The starting design was a 121-residue nanobody against UPF0102 protein F2799_07665 from an Actinomycetes bacterium. Its CDR2 lay against a target helix, while CDR3 paired with a neighbouring strand. Every statement here about binding was inferred from predicted structures, and nothing was measured.

Target sequence: MHRRAKLGQAGEDFALKHYETAGYSLVAQNARTRLGELDLIVTRPGVLVFVEVRTRRAGSSNPLESIDRRKALQVRRTAGQWLAANTTPSGISELRIDAVGITVDSSGHLASLECLEGAL

Starting nanobody: EVQLVESGGGTVQPGGSLRLSCEVSGTNFTIDLMGWDRQAPGKQRELVATIILGDEIVYADSVKGRFAISRDKDKNTVYLEMNNLKPEDTAVYYCDVVVLYPGRKTMTRSWGQGTQVTVSS

Backbone model:
Amino acid sequence: MHRRAKLGQAGEDFALKHYETAGYSLVAQNARTRLGELDLIVTRPGVLVFVEVRTRRAGSSNPLESIDRRKALQVRRTAGQWLAANTTPSGISELRIDAVGITVDSSGHLASLECLEGAL
Amino acid sequence: EVQLVESGGGTVQPGGSLRLSCEVSGTNFTIDLMGWDRQAPGKQRELVATIILGDEIVYADSVKGRFAISRDKDKNTVYLEMNNLKPEDTAVYYCDVVVLYPGRKTMTRSWGQGTQVTVSS
């Protein structure tokens, strides 16, 4: 089992739990498009959120430091491709792209979670 | 909020052509996605054609080779040239845009009021 894939999946699971606690439902996880992959897509009435999840081990650099302008633009383009390829109900009028930084301790437990709504 | 003004619908015979347009007006916005959806009676709304940020174009398989989407960036207007129209193209066509307002942390998806396209002999 690749350790990096397990870490990233744990981060995505923690992020999903965060949104579920806030009243969102999962639409897709690791959704692929021709332009790339979207980590997490969640929804609640009227709102669809694309979530970029960055995970590091506790004590390393801030997970969100790695999101630069080029990556932000890539995520926006990938979200657009997903919207074009998927029938979205007309009831969703607000779209958001969030960045979530996760750190995980040596035991695999959540150490910190930072959510920047609409950061991208 | 932006406002969408659609035009160009109507009734044509099979094999005919129509050109739809949708002008997006407002202040302080940029466009991430603009295009067209359609909904025939009793059917789900479906994508027809759209232009995505970075100028990638997506077409539904059913219209490839017959429809052409384009835009005039100076006027924030999207066009749909519909050629070789068939009875199954009969539907309400909706302008579909996603805009970003600088300073906001959200994007807004808006659809026009819809314009009827009817293809009948």

Numbering runs sequentially along each chain, with no antibody scheme. On the helix, binder Asp32 formed a salt bridge with target Arg76, and binder Ile52 covered Gly80 and Gln81. Along the strand and adjoining loop, binder Met107 and Arg109 made backbone hydrogen bonds to target Leu95 and Ser93. Each trial mutated the best design so far, called the template.

Trial 1 was E56D+V98N+R109H. Binder Glu56 had paired with target Arg34 and touched Leu35, Val98 had rested on Leu95, and Arg109 had bonded to Ser93. One would expect this variant to bind much more weakly than the template. It had no reliable pose, though a polar asparagine facing a leucine is one plausible cost.

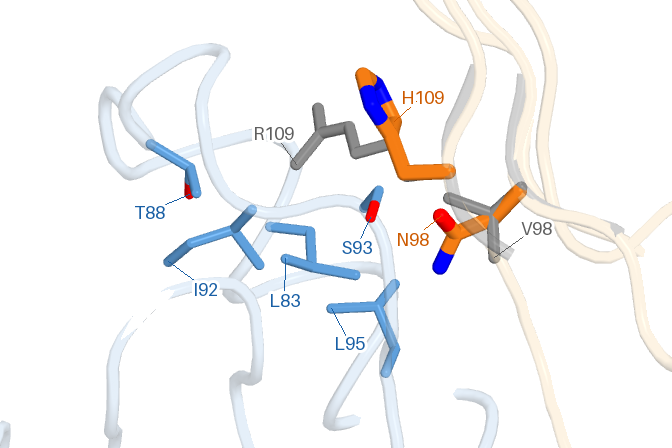
R109H and V98N, overlaid on the template's pose near target Ser93 and Leu95, with old side chains gray, new ones orange and target residues blue. These views use one predicted model apiece and draw its polar contacts as dashes; the text follows the consensus of the predictions, so the two can differ.

Trial 2, V98Y+T106F, replaced the valine on target Leu95 and a threonine lying against Glu94 and Arg96. Predicted affinity was badly compromised. Both aromatics kept those partners, but binder Leu53 lost target Arg77. The added bulk may have shifted the nanobody.

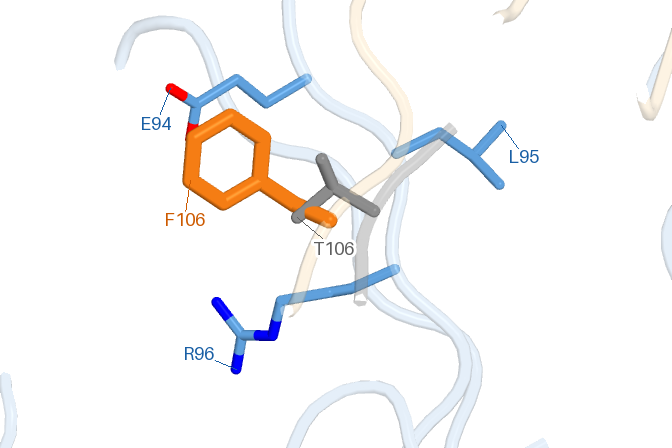
T106F beside target Glu94, Leu95 and Arg96.

Trial 3 was G54L+V58I. Gly54 had grazed target Arg77, and Val58 had sat on Ala84. According to the model, binding was essentially unaffected. Leu54 found no lasting partner, Ile58 leaned on target Gln81 instead, and binder Asp55 gained a salt bridge to Arg77. Both positions seemed to have some room.

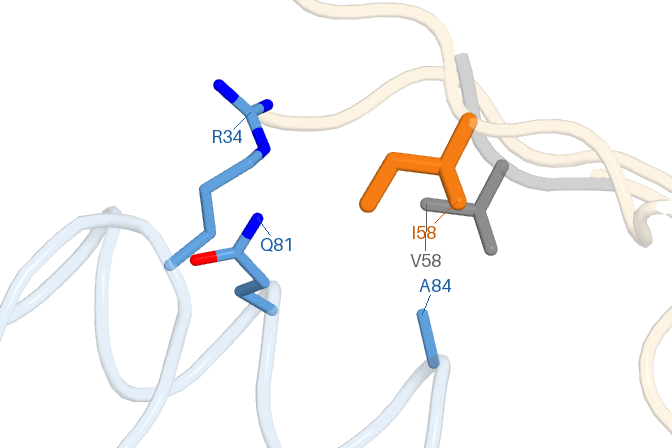
V58I with target Arg34, Gln81 and Ala84.

Trial 4, D32Q+M107H, changed the aspartate paired with target Arg76 and the methionine lying on Leu95 and Ile97. The swap was predicted to leave a far weaker binder. No dependable complex emerged. Losing a charge pair or putting a polar ring on a hydrophobic patch could each have contributed.

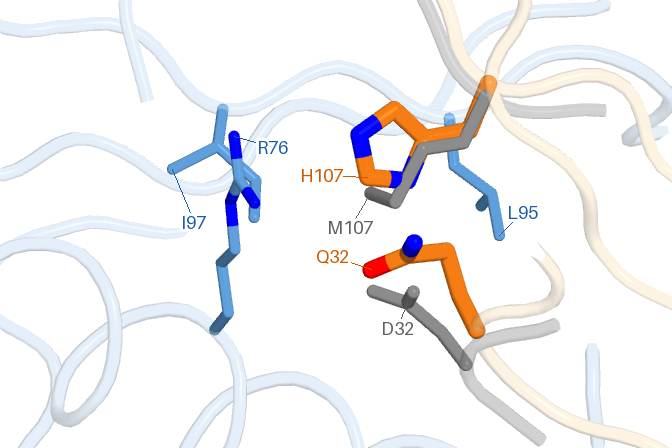
M107H and D32Q with target Arg76, Leu95 and Ile97.

In trial 5, L33P+V98G, the old leucine had brushed target Gly80, Leu83 and Ala84, and the valine had contacted Leu95. Much weaker binding would be expected. The model could not place this variant with confidence. Proline restricts the backbone and glycine removes a side chain, so folding or packing may have suffered.

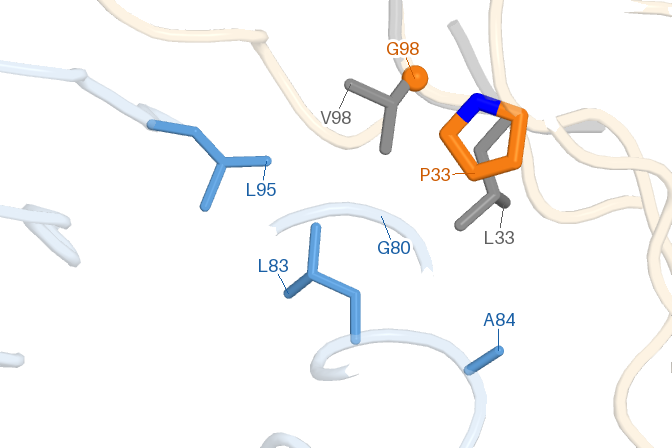
L33P and V98G, overlaid on the template's pose near target Gly80, Leu83, Ala84 and Leu95.

Trial 6 was L53D+K105N. Leu53 had nestled against target Leu73, Arg76 and Arg77, and Lys105 against Gly118. Computed affinity fell sharply. Asn105 kept its contact, while Asp53 only skimmed Arg77. An acid beside two arginines sounds attractive, but their long aliphatic stems may be better served by leucine.

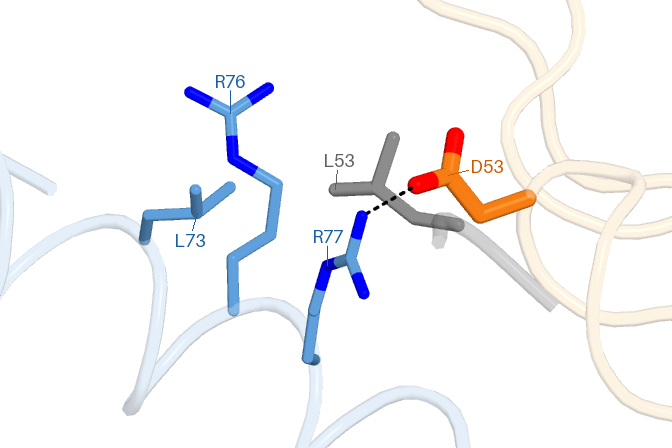
L53D facing target Leu73, Arg76 and Arg77.

Trial 7, G54Y+T108Q, altered residues in glancing contact with target Arg77 and Ser93, respectively. Modelled binding stayed about the same. Tyr54 had no consistent partner, and Gln108 only brushed Ser93 and Glu94, suggesting that both were peripheral. Binder Asp55 again paired with Arg77, while Leu53 lost Leu73.

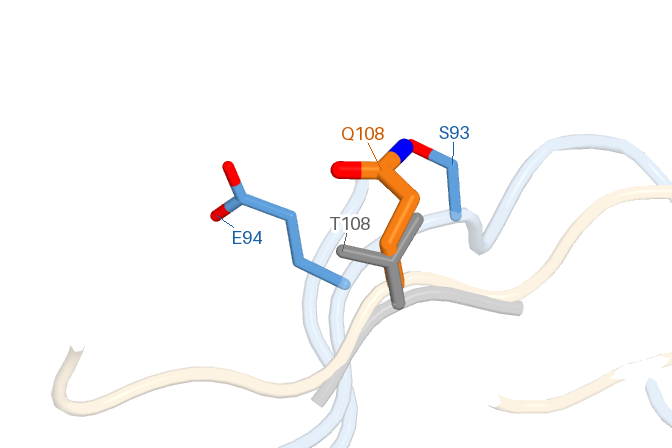
T108Q near target Ser93 and Glu94.

Trial 8 was T50L+M107I. Thr50 had touched target Ala84, and Met107 had spanned Leu95 and Ile97. The pair was predicted to make a much poorer binder, and its pose was uncertain. Branched isoleucine may not reach as methionine does, or Leu50 may have crowded the helix.

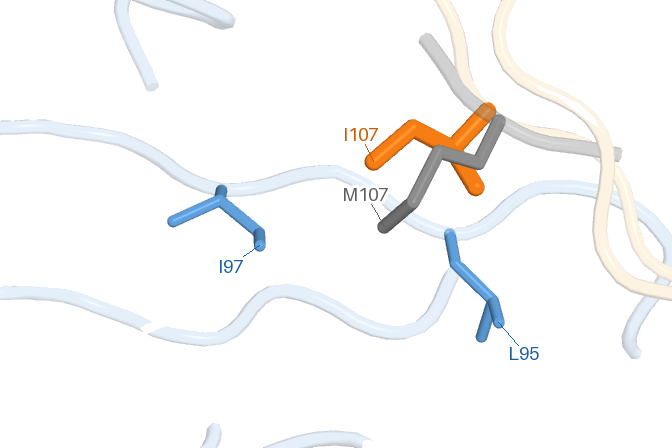
M107I against target Leu95 and Ile97.

Trial 9, L33M+T106S, changed the leucine just short of the helix and the threonine on target Glu94 and Arg96. One would expect tighter binding from this variant, which became the template. Met33 now settled against target Leu83, and Ser106 kept both strand contacts. Methionine's reach is a plausible explanation, although neither mutation was tried alone.

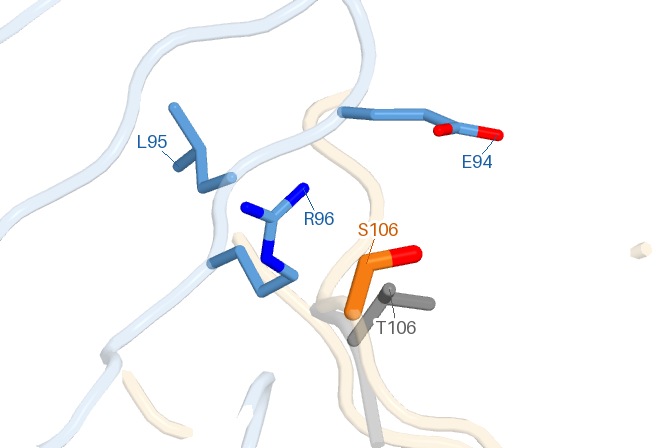
T106S beside target Glu94, Leu95 and Arg96.

Trial 10 was V98I+S106K, at the residues touching target Leu95 and the Glu94/Arg96 pair. Predicted affinity was severely compromised. Ile98 reached both Leu83 and Leu95, but Lys106 retained only Glu94. Binder Met33 also lost Leu83, and Arg109 lost its hold on Leu95. Lysine may have been repelled by Arg96, or Ile98 may have displaced Met33.

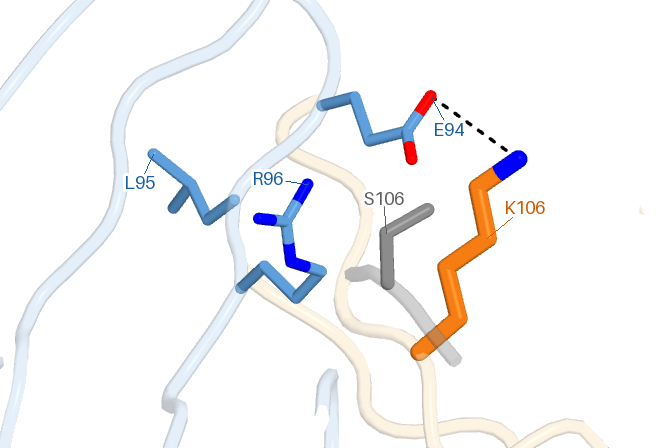
S106K beside target Glu94, Leu95 and Arg96.

Trial 11 was I52W+L53W+R109N. Ile52 had covered target Gly80 and Gln81, Leu53 had lain along Leu73, Arg76 and Arg77, and Arg109 had engaged Ser93 and Leu95. The model indicated a large decrease in binding and gave no trustworthy pose. Adjacent tryptophans may have been too big for this helix face, and asparagine lacks arginine's reach.

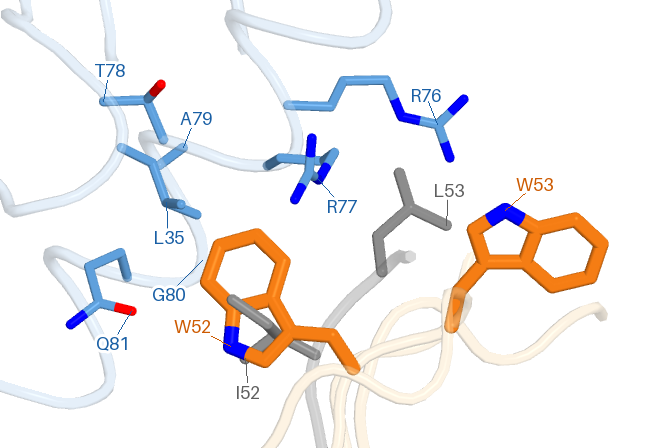
I52W and L53W, overlaid on the template's pose near target Arg76, Arg77, Gly80 and Gln81.

Trial 12, M33V+T108Q, replaced the methionine on target Leu83 and the threonine grazing Ser93. The swap was predicted to leave a weaker binder. Val33 only brushed Gly80, and Gln108 stayed marginal. Since T108Q had been tolerated in trial 7, the lost Leu83 contact was the likelier cause. The returning salt bridge from binder Asp55 to Arg77 did not make up for it.

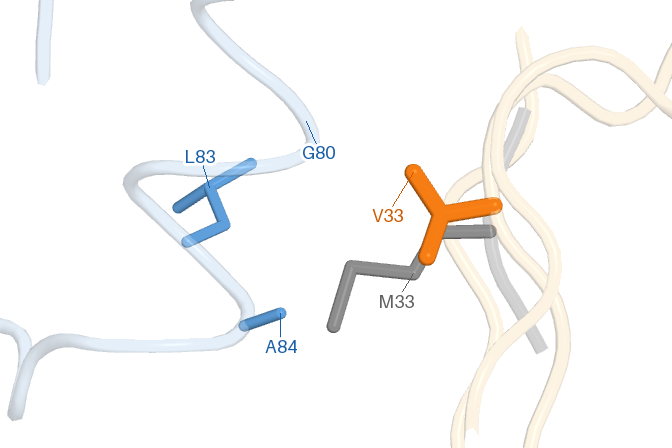
M33V facing target Gly80, Leu83 and Ala84.

Trial 13 was G54P+V98N, at the glycine near target Arg77 and the valine on Leu95. Far weaker binding would be expected. Asn98 scarcely met Leu95, Pro54 had no stable contact, and CDR2 rearranged, with Leu53 leaving both target arginines. Proline may have distorted that loop while asparagine weakened the hydrophobic contact.

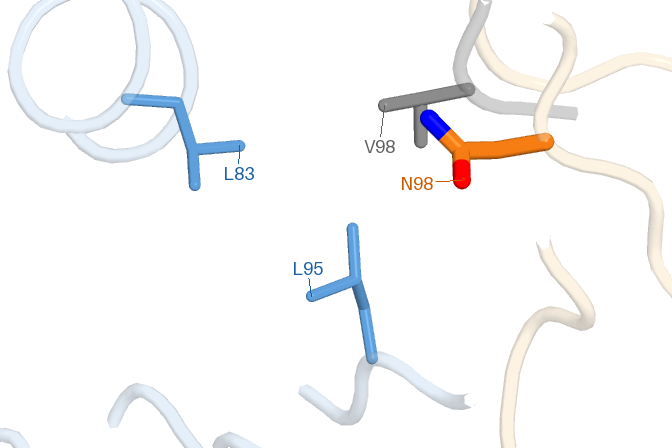
V98N near target Leu83 and Leu95.

Trial 14, D32P+T50S, changed the partner of target Arg76 and a threonine now only grazing Ala84. Computed affinity dropped steeply. Ser50 touched Ala84 just as lightly, whereas Pro32 held nothing consistently. Leaving Arg76 without that partner, or kinking CDR1, probably mattered more.

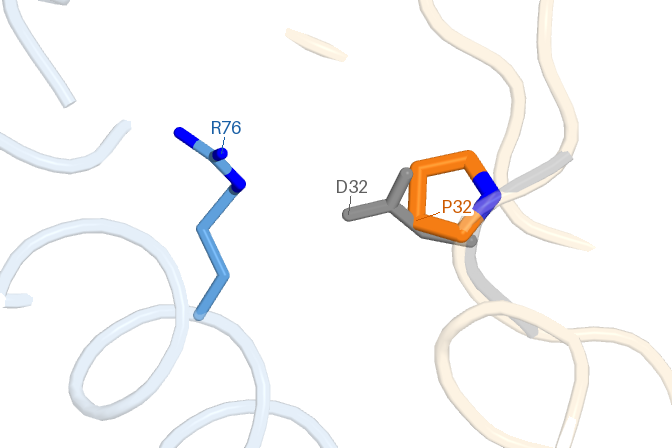
D32P near target Arg76.

Trial 15 was D32Y+M33F, replacing the salt bridge to target Arg76 and the methionine on Leu83. According to the model, binding increased, and both mutations entered the template. Tyr32 lay against Arg76 and Gly80 and hydrogen-bonded to their backbone, while Phe33 covered Leu83 and Ala84. Binder Asp55 paired with Arg77, and Glu56 bonded to Gln81. Glycine leaves a helix surface open, which probably let the tyrosine ring approach closely. The Asp32 charge was evidently replaceable.

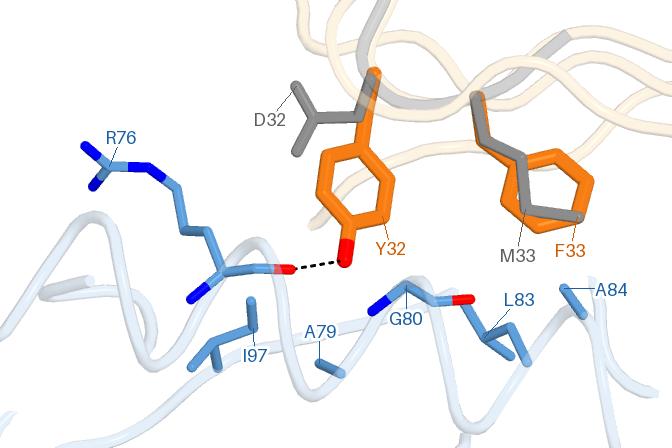
D32Y and M33F against target Arg76, Gly80, Leu83 and Ala84.

Trial 16, Y32K+S106G, removed that tyrosine and a serine now hydrogen-bonded to target Glu94. The prediction was a far weaker binder, with no credible pose. Lysine would bring positive charge next to Arg76, and glycine would give up the hydroxyl and might loosen CDR3.

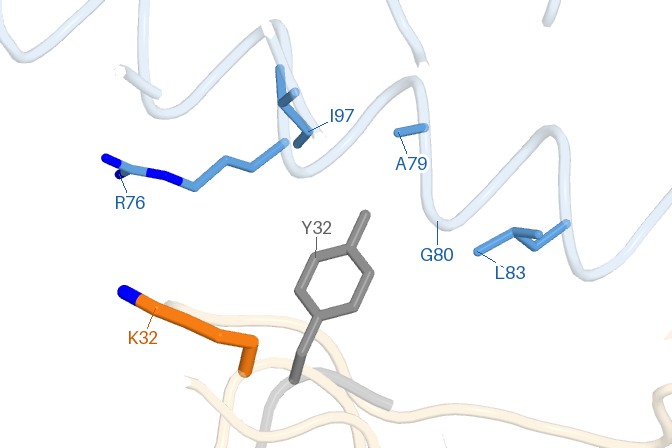
Y32K near target Arg76, Gly80 and Leu83.

Trial 17 was V98I+L100Q+R104A. Val98 had rested on target Leu95, while Leu100 and Arg104 had no regular partners. One would expect this variant to bind more tightly, and it became the template. Ile98 stayed on Leu95, Gln100 gained a hydrogen bond to Arg76, and Ala104 remained out of contact. The new bond may have helped, but the mutations were not separated. Isoleucine at 98 was at least acceptable here, despite trial 10.

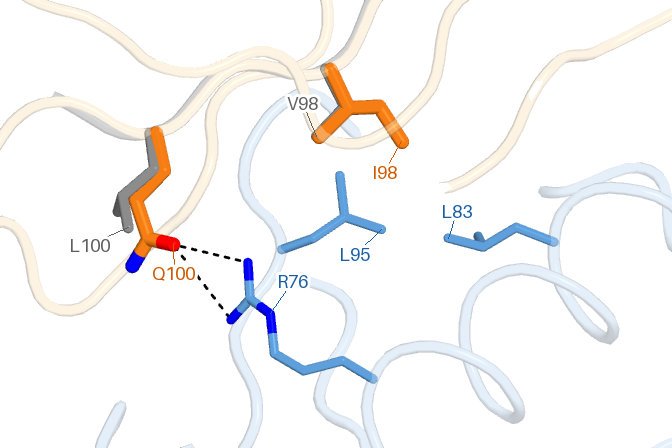
V98I and L100Q with target Arg76, Leu83 and Leu95.

That variant was the best overall. Carrying D32Y+L33F+V98I+L100Q+R104A+T106S, it had a confidently modelled interface and was predicted to bind far better than the start.

Final nanobody: EVQLVESGGGTVQPGGSLRLSCEVSGTNFTIYFMGWDRQAPGKQRELVATIILGDEIVYADSVKGRFAISRDKDKNTVYLEMNNLKPEDTAVYYCDVIVQYPGAKSMTRSWGQGTQVTVSS

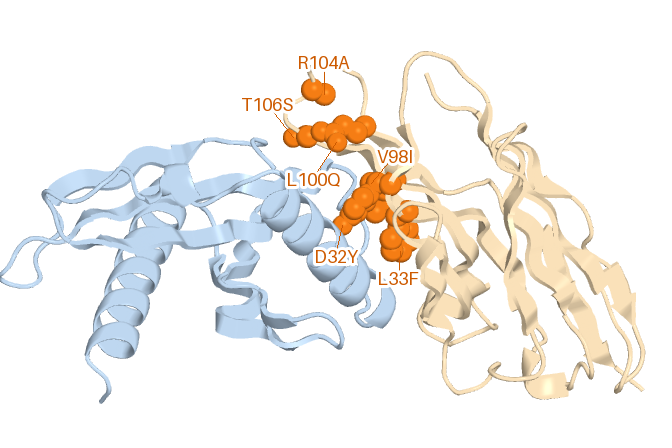
The final complex, with the target pale blue, the binder pale orange and side chains that differ from the start as orange spheres.

For this target, the predictions favor holding the helix and the strand together. On the helix, that means tyrosine at binder position 32 against Arg76 and Gly80, and a far-reaching hydrophobic residue at 33 for Leu83, with phenylalanine in the best design. Moderate aliphatic side chains at 52 and 53 suit the same face. Around them, Gln100 can bond to target Arg76, and Asp55 and Glu56 can pair with Arg77.

On the strand side, the predictions favor keeping the backbone bonds from binder Met107 and Arg109 to target Leu95 and Ser93, with the methionine covering Leu95 and Ile97. Position 98 suits valine or isoleucine, and 106 a small hydroxyl residue beside Glu94. Positions 54, 58 and 108 tolerated some change.

The modelled losses argue against prolines at 32, 33 or 54, tryptophans at 52 and 53, aspartate at 53, and lysine at 32 or 106. They also disfavor asparagine, glycine or tyrosine at 98, phenylalanine or glycine at 106, and replacing Met107. Each of these came with other mutations, so the individual blame remains an inference.